The target is serine acetyltransferase from Micrococcales.

Target sequence: MIRRRAPRPSTGTDSDPTTRLRLDDPGRQGWTLAEGRAHYRELVASDLPRNPYLPWRTTIRVLRAGQVLYRCKGPVAFVLRRIVSVADSVWTRGLMGSEIPTMVWFGPALRLPHAGRGLMIHSTCRIGDGVTIYHHVSLGVRDGRPGPTIGDDVEIGAGAAVLGPIRVGDGGKVGANAVVTKDTEPGRTYVGIPARPLGS

Starting antibody Fv, numbered sequentially along each chain: VH: DVQLQESGPGLVKPSQSLSLTCTVTGYSINFLSRRNWIRQFPGNELEWMGYILLKGYPRYNPSLKSRISITRDTSKNQFFLQLNPVTTEDTATYYCARQGYEDRNFAYWGQGTLVTVSA VL: DIKMTQSPSLMSASPGEKVTMTCSASSSIDFLYWYQQKPRSSPKPWIYLTTKLASGVPARFSGSGSGTSYSLTISSMEAEDAATYYCQQHSPRPFTFGAGTKLEIK

Co-folded model of the target and the binder:
């Protein structure tokens, strides 16, 4: 089989300005509970069409409740955060075997196949809109540096590891069991260990 | 060649619903983009109204959030704008535009359709 | 919302003149986009990611800037460059446009 061109090396962030596009992360906002409830309803409504089974939806609801309550103020929000923390400990951490930190901003229209089973996501990660994260994915730190930023409409295949302060470009894909330690180009599929762009 | 074309009624009465269709045609299928609605008022001011992601999630300008709905029909390669209710201040030329993921540029615009809101 | 302020609102230039128009943002943005519009036409992408020329844009055009201050420059004005130029920011949402700079040929 003759290759049409040599594989490009995975490059760092300095040569591709699109890897620097910011995500819309609201940060800590001091929402009232009424504002938080509205945000929760909007986020869950965006997620449910993409998570059709009850266990998938359970992970989603626990995550979204925690996500919203982290950004709310007041003593009722404080109590509700503790209740959601228990639900996270029992369902997400206990039954699914996952670490999905609620302080991380996950963009709307999130899809977590198999209820996010085995996910390990570091609290320094940022996740864009319309992302799919298959089971047993690790989004983690590397060499003590923060975890990755995942762009909009990215799909991360089962068992993949995305490590360090890198960006997975919008519309891209990470193949099953790939290990990504450098920025990826938007719209491209990366596979292997170390991950490299699939064909062209 | 990607082409976008707006269609819908050019005249709408106040308090009613404005409905527009954007039909996308071309020889390459581009699934990795945002499909936007942008309007231009008679004084030439441009306003981004919202977009819909390929996976069906819309994002709206907060100024329109209670009145706007953007949906899609992937089988017909179309997406839709609904603005309800409208006032005379919604008189504008309405454009659909494709925004790339790579650079987020509005690389392709339709011709635009004038919608007049009057009694 | 980030307000985009373009200056001047109207300008004229003779053929061969260097033209510079500015766009400022009410707070820091990552990249600026420019669109050209001629009468009875839809806006056309002109400059994206602050400095990159869209397909078919003559090399006499350039974009520069960072933070809150950006500019579009034409090194040597030509008659076909007469148009209205809009700047636009894409992050954060809502995406916002400047009011436009109308450039006329003398």
């Amino acid at each position: 089989m003759i290759r049409r061109r040599a594989p490009r090396p995975s490059t760092g962030t300095d040569s591709d300005p699109t890897t620097r596009l910011r995500l819309d992360d609201p940060g800590r906002q001091g929402w009232t509970l009424a504002e938080g409830r509205a945000h929760y309803r909007e986020l869950v409504a965006s997620d449910l069409p993409r998570n059709p089974y009850l266990p998938w939806r359970t992970t989603i609801r626990v995550l979204r409740a925690g996500q919203v309550l982290y950004r709310c103020k007041g003593p009722v929000a404080f109590v509700l955060r503790r209740i959601v923390s228990v639900a996270d400990s029992v369902w997400t951490r206990g039954l699914m075997g996952s670490e999905i930190p609620t302080m991380v901003w996950f963009g709307p229209a999130l899809r977590l196949p198999h209820a996010g089973r085995g996910l390990m996501i570091h609290s320094t990660c940022r996740i864009g809109d319309g992302v799919t994260i298959y089971h047993h994915v690790s989004l983690g730190v590397r060499d003590g540096r923060p975890g990755p930023t995942i762009g909009d409409d990215v799909e991360i295949g089962a068992g993949a590891a995305v490590l360090g302060p890198i960006r997975v470009g919008d519309g891209g894909k990470v193949g099953a069991n790939a290990v990504v330690t450098k920025d990826t180009e938007p719209g491209r599929t990366y596979v292997g260990i170390p991950a490299r762009p699939l064909g062209s | 060649d990607v082409q976008l074309q707006e269609s819908g009624p050019g005249l709408v009465k106040p308090s009613q619903s404005l409905s527009l269709t954007c039909t996308v045609t071309g020889y390459s299928i581009n699934f990795l983009s945002r499909r936007n609605w942008i309007r231009q008022f008679p004084g030439n001011e441009l306003e981004w109204m919202g977009y819909i992601l390929l996976k069906g999630y819309p994002r709206y300008n907060p100024s329109l959030k209670s009145r706007i709905s953007i949906t899609r029909d992937t089988s017909k390669n179309q997406f839709f704008l609904q603005l309800n209710p409208v006032t005379t201040e919604d008189t504008a030329t309405y454009y659909c535009a494709r925004q790339g993921y790579e650079d987020r540029n509005f690389a392709y615009w339709g011709q635009g359709t004038l919608v007049t809101v009057s009694a | 919302d980030i307000k985009m302020t373009q200056s001047p609102s109207l300008m004229s230039a003779s053929p061969g003149e260097k033209v510079t128009m500015t766009c400022s943002a009410s707070s820091s943005i990552d990249f600026l986009y420019w669109y050209q519009q001629k009468p009875r036409s839809s806006p056309k992408p002109w400059i994206y990611l602050t400095t990159k020329l869209a397909s078919g844009v003559p090399a006499r055009f350039s974009g520069s800037g960072s933070g809150t201050s950006y500019s579009l420059t034409i090194s040597s004005m030509e008659a076909e460059d007469a148009a209205t130029y809009y700047c636009q920011q894409h992050s954060p949402r809502p995406f916002t446009f400047g009011a436009g700079t109308k450039l006329e040929i003398k």

All structures here are computed, and the effect of each mutation is inferred from how the predicted interface scores, not from measurement.

The first mutant, VH K55Y with VL F31Y, scores below the starting design, which remains the current lead. VH K55 in CDR-H2 lies against the like-charged target R50, and VL F31 in CDR-L1 rests on target P17 and L21. Removing a repulsion might seem helpful, but the mutant cannot be placed reliably on the target, and neither tyrosine can be blamed alone.

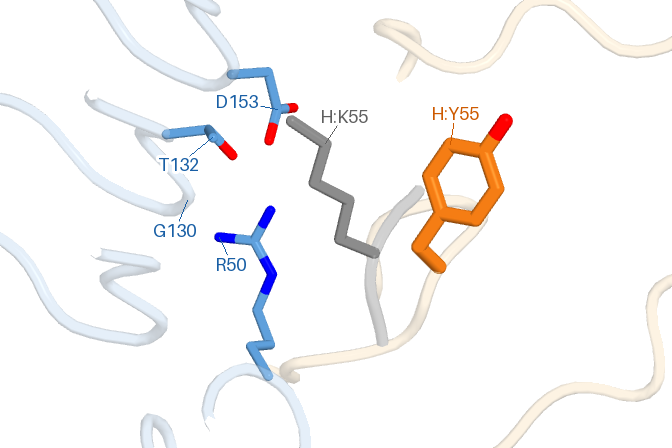
VH K55Y overlaid on the earlier pose near target R50, G130, T132 and D153, with the old side chain gray, the new one orange and target residues blue. Dashes in these pictures mark polar contacts in a single prediction; the text counts only contacts that most of the models share.

VH D103S/R104L with VL K52M/H90W scores far below the lead, and its binding mode is uncertain. Three of the replaced residues only graze the target. VH R104 in CDR-H3, however, forms salt bridges with target D152 and D170 and a hydrogen bond to the backbone of R22. Leucine can make none of these, so it is the likeliest cause.

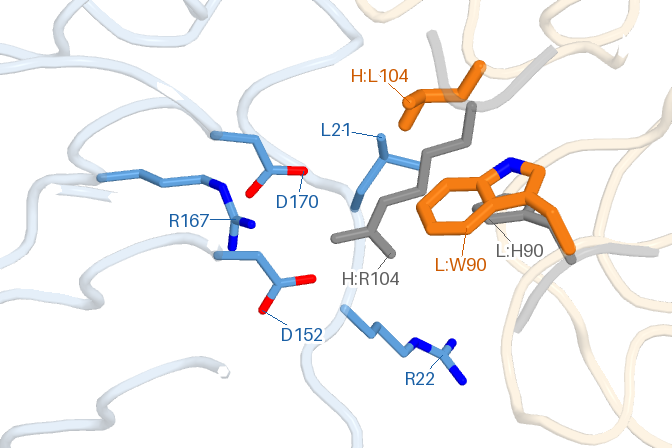
VH R104L and VL H90W overlaid on the earlier pose, with target L21, R22, D152, R167 and D170.

VH R59V scores far above the starting design and becomes the current lead. Valine keeps this CDR-H2 position against target P108 but gives up the salt bridge to D129. The pose shifts: VH R34 now pairs with target D24 and D129, and VH Y51 donates a hydrogen bond to D129, while VH K55 leaves target R50 and VH Y101 leaves D153. The shorter side chain probably lets other residues serve the aspartate better than the arginine did.

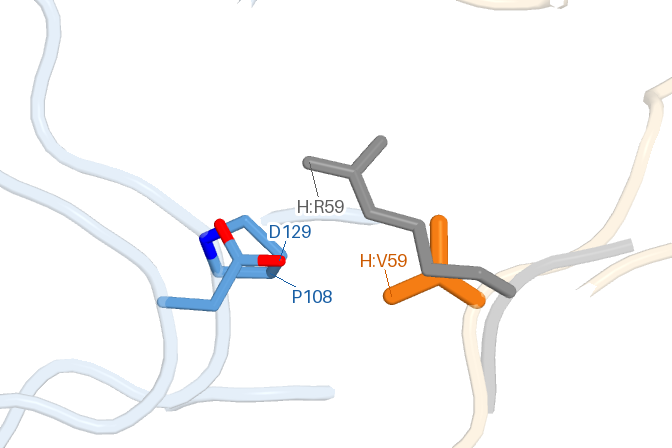
VH R59V with target P108 and D129.

Combining VH E102H with VL P92S scores far below this new lead. The CDR-H3 histidine gains a hydrogen bond to target R167, which the glutamate only brushed. In CDR-L3, serine retains the proline's contact with target P26 but not Q29, and neighboring VL S91 loses its hydrogen bonds to the backbone of target D24 and D25. Proline may have held that loop in shape, although new contacts elsewhere complicate this reading.

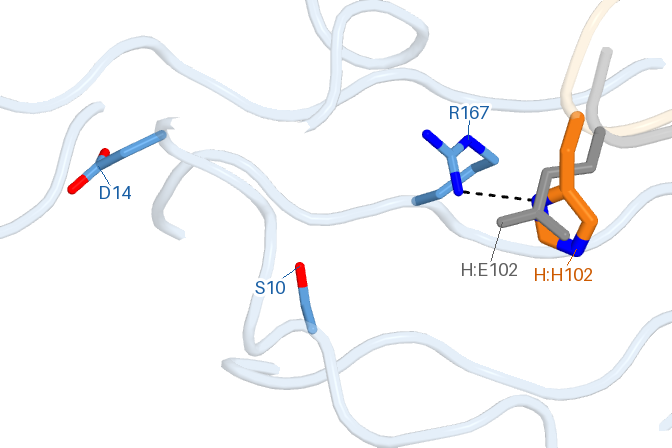
VH E102H with target S10, D14 and R167.

VH Y101L/D103Y scores above the lead and is carried forward. Leucine preserves the backbone hydrogen bond to target R167 and the contacts with D170 and P186, losing only G169. VH position 103 has no persistent partner before or after, so the contacts leave this gain unexplained.

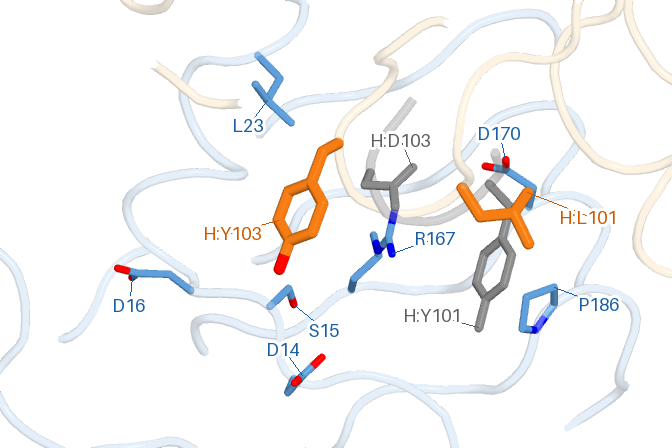
VH Y101L/D103Y with target D14, S15, D16, L23, R167, D170 and P186.

The mutant VH Y51Q/V59I/L101W with VL R93Y scores far below the current lead, with no dependable pose. It replaces both VH Y51, which hydrogen-bonds to target D129, and VL R93, which forms a salt bridge with it. Stripping that aspartate of partners is a plausible cause, though added bulk at VH positions 59 and 101 may contribute.

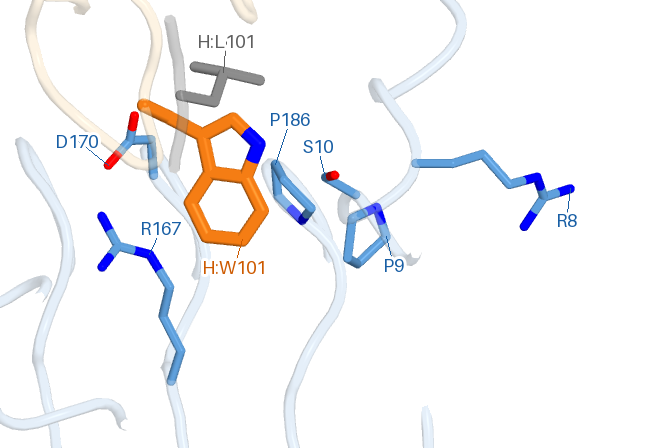
VH L101W with target R8, P9, S10, R167, D170 and P186.

For VH Y57F/V59R/Y103T with VL F31D, the prediction scores far below the lead and leaves the docking unresolved. Phenylalanine lacks the hydroxyl that VH Y57 offers to target R50, and VL F31D puts a charge where a ring lay against target T19. The mutant also undoes VH R59V, the only mutation here already known to matter.

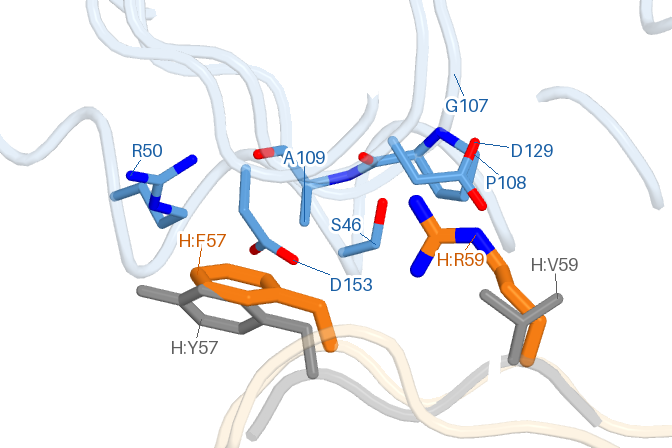
VH Y57F/V59R overlaid on the earlier pose, with target S46, R50, G107, P108, A109, D129 and D153.

VH L53N/R104M also scores far below the lead and finds no reliable placement. VH L53 lies against target D129 and D152, a fit that the polar asparagine may not reproduce. Methionine has much of the reach of VH R104 but no charge for target D152 and D170, again suggesting that these aspartates need a cation.

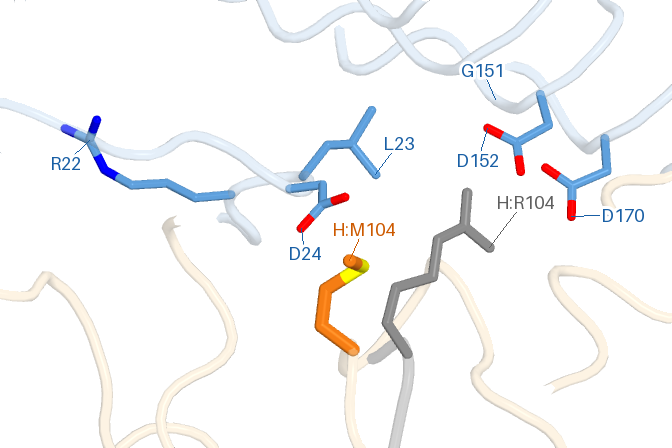
VH R104M with target R22, L23, D24, G151, D152 and D170.

With VL F31Y/R93Y, the design scores far below the lead. The pose shifts, moving VL position 31 from target T19 to L23, while VL Y93 merely skims target H39 instead of pairing with D129. VL D30 also loses its salt bridge to target R22. The new nonpolar contacts apparently do not repay the lost charge pairs.

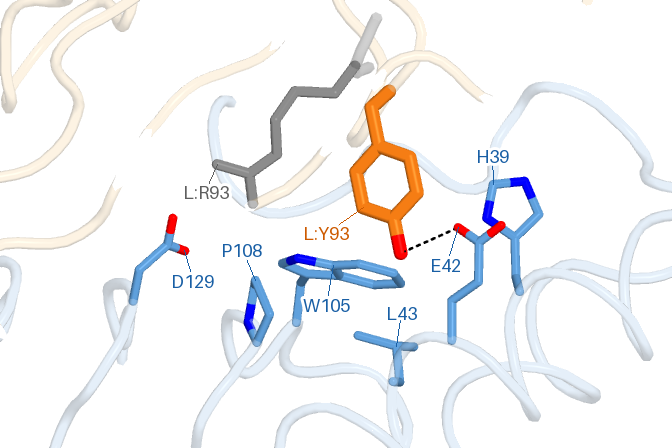
VL R93Y with target H39, E42, L43, W105, P108 and D129.

VL R93T alone scores far below the lead, and the predicted pose becomes uncertain. Threonine is too short and lacks the charge to replace the salt bridge to target D129. This isolates VL R93 as important, and suggests that its loss also hurt both mutants carrying VL R93Y.

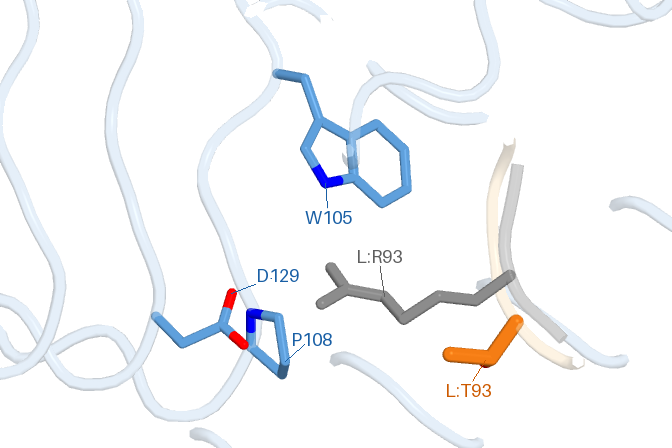
VL R93T with target W105, P108 and D129.

Next, VH Y51K/Y57F with VL S27N/D30Y scores far below the lead, without a well-defined complex. VL S27 hardly reaches target Q29, but the other mutations disturb polar links from VH Y51 to target D129, VH Y57 to R50, and VL D30 to R22. Their separate costs cannot be resolved.

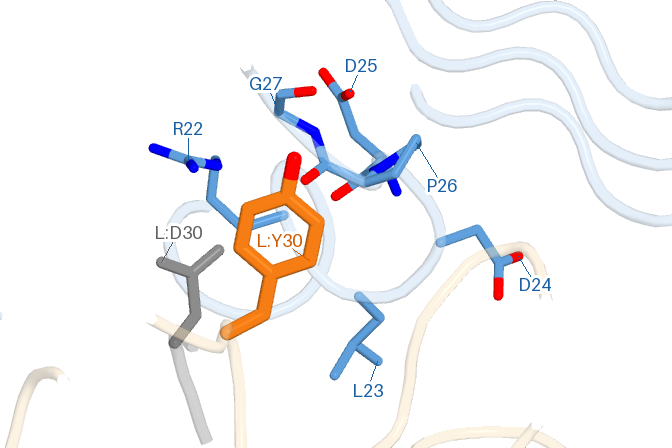
VL D30Y overlaid on the earlier pose, with target R22 through G27.

The conservative VH E102D scores below the lead. Aspartate keeps the salt bridge that glutamate makes to target R167 in this lead, but no longer lies against that residue. The pose shifts, and VH Y57 trades its hydrogen bond to target R50 for contacts with S46 and P108. Side-chain length therefore seems to matter even when charge is preserved.

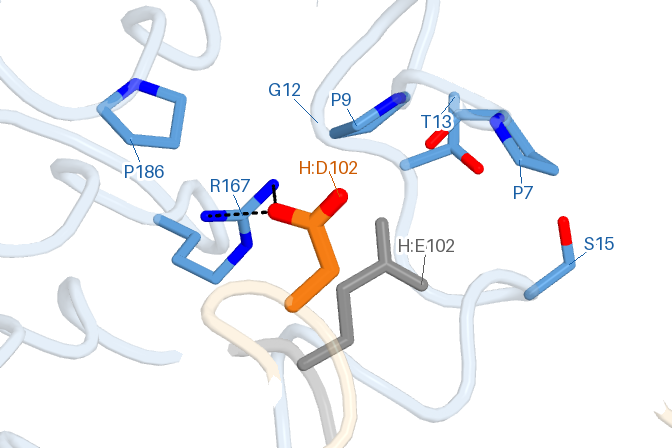
VH E102D with target P7, P9, G12, T13, S15, R167 and P186.

VL H90R/S91H scores far below the lead. VL H91 keeps the hydrogen bond to the backbone of target D25 and extends its contact from D24 to P26. VL R90, replacing a histidine that hardly touched the target, lies against target R22, whose packing with VL D30 is lost, as is that of VH E102 with target R167. Repulsion between the arginines may outweigh the added contact.

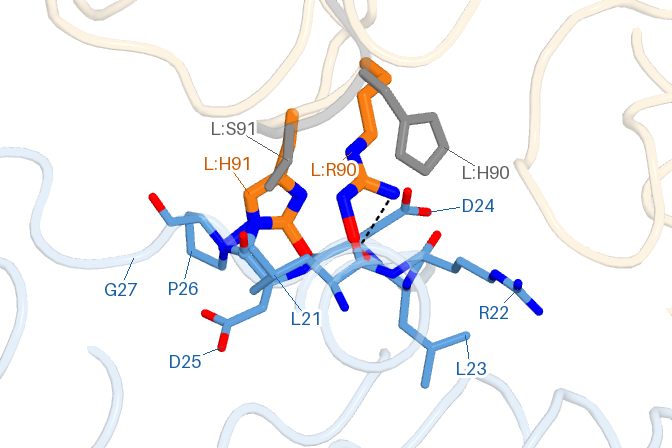
VL H90R/S91H with target L21 through G27.

VH L53I/L101Y with VL F31V/S91Q scores above the lead and replaces it. VH I53 adds target D153 to its contacts with D129 and D152, and the VH K55 backbone gains a hydrogen bond to D153. The restored VH Y101 covers target R167, G169, D170 and P186, though without the backbone hydrogen bond. VL V31 only grazes target L21, and VL Q91 moves from target D24 and D25 to R22. The VH Y57 hydrogen bond to target R50 and the VH E102 salt bridge to R167 disappear, so neither is indispensable. No single mutation can be credited.

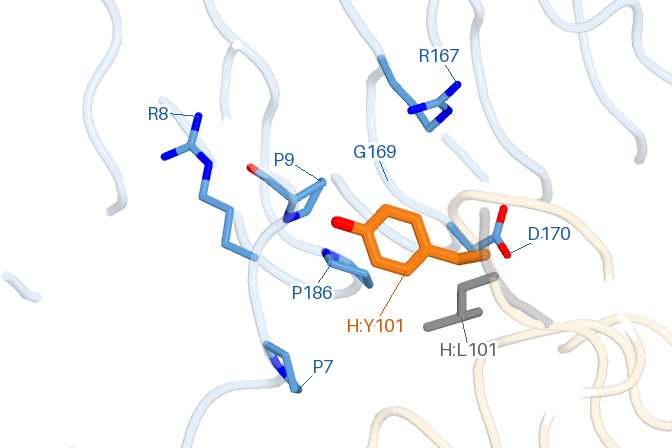
VH L101Y with target P7, R8, P9, R167, G169, D170 and P186.

VH Y27E/Y51K scores far below the current lead, and its placement is unreliable. VH Y27 in CDR-H1 has no lasting target contact, whereas VH Y51 hydrogen-bonds to target D129. Lysine might complement that aspartate, but it could crowd the nearby VH R34 and VL R93 with positive charge. An effect of VH Y27E on loop shape cannot be excluded.

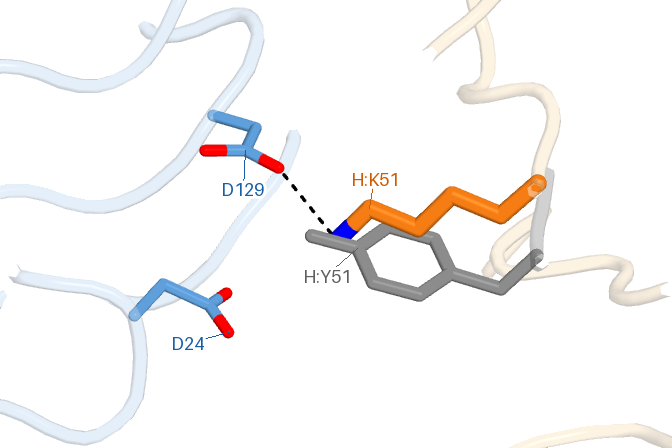
VH Y51K with target D24 and D129.

The best design overall carries VH L53I/R59V/D103Y and VL F31V/S91Q. It scores far above the start, with a confidently predicted interface.

Final sequence: VH: DVQLQESGPGLVKPSQSLSLTCTVTGYSINFLSRRNWIRQFPGNELEWMGYIILKGYPVYNPSLKSRISITRDTSKNQFFLQLNPVTTEDTATYYCARQGYEYRNFAYWGQGTLVTVSA VL: DIKMTQSPSLMSASPGEKVTMTCSASSSIDVLYWYQQKPRSSPKPWIYLTTKLASGVPARFSGSGSGTSYSLTISSMEAEDAATYYCQQHQPRPFTFGAGTKLEIK

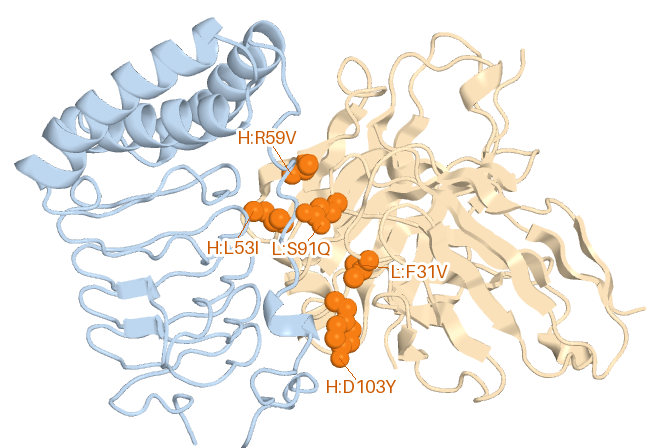
The final complex, with the target pale blue, the binder pale orange and side chains that differ from the start as orange spheres.

The predictions favor a binder that meets the target's acidic loops with well-placed arginines: VH R34 for target D24, D129 and D152, VH R104 for D152 and D170, and VL R93 for D129, supported by the hydroxyl of VH Y51. Around them, they favor a small nonpolar residue at VH 59, an aliphatic one at VH 53, tyrosine at VH 57 against target P108 and A109, and leucine or tyrosine at VH 101 against target D170 and P186. Glutamate is preferred to aspartate at VH 102.

The predictions disfavor removing the charge at VL 93 and, on the less direct evidence of combined mutations, replacing VH R104 or Y51 or placing an arginine beside target R22. More positive charge is not automatically better, since the largest predicted gain comes from removing VH R59 and its salt bridge.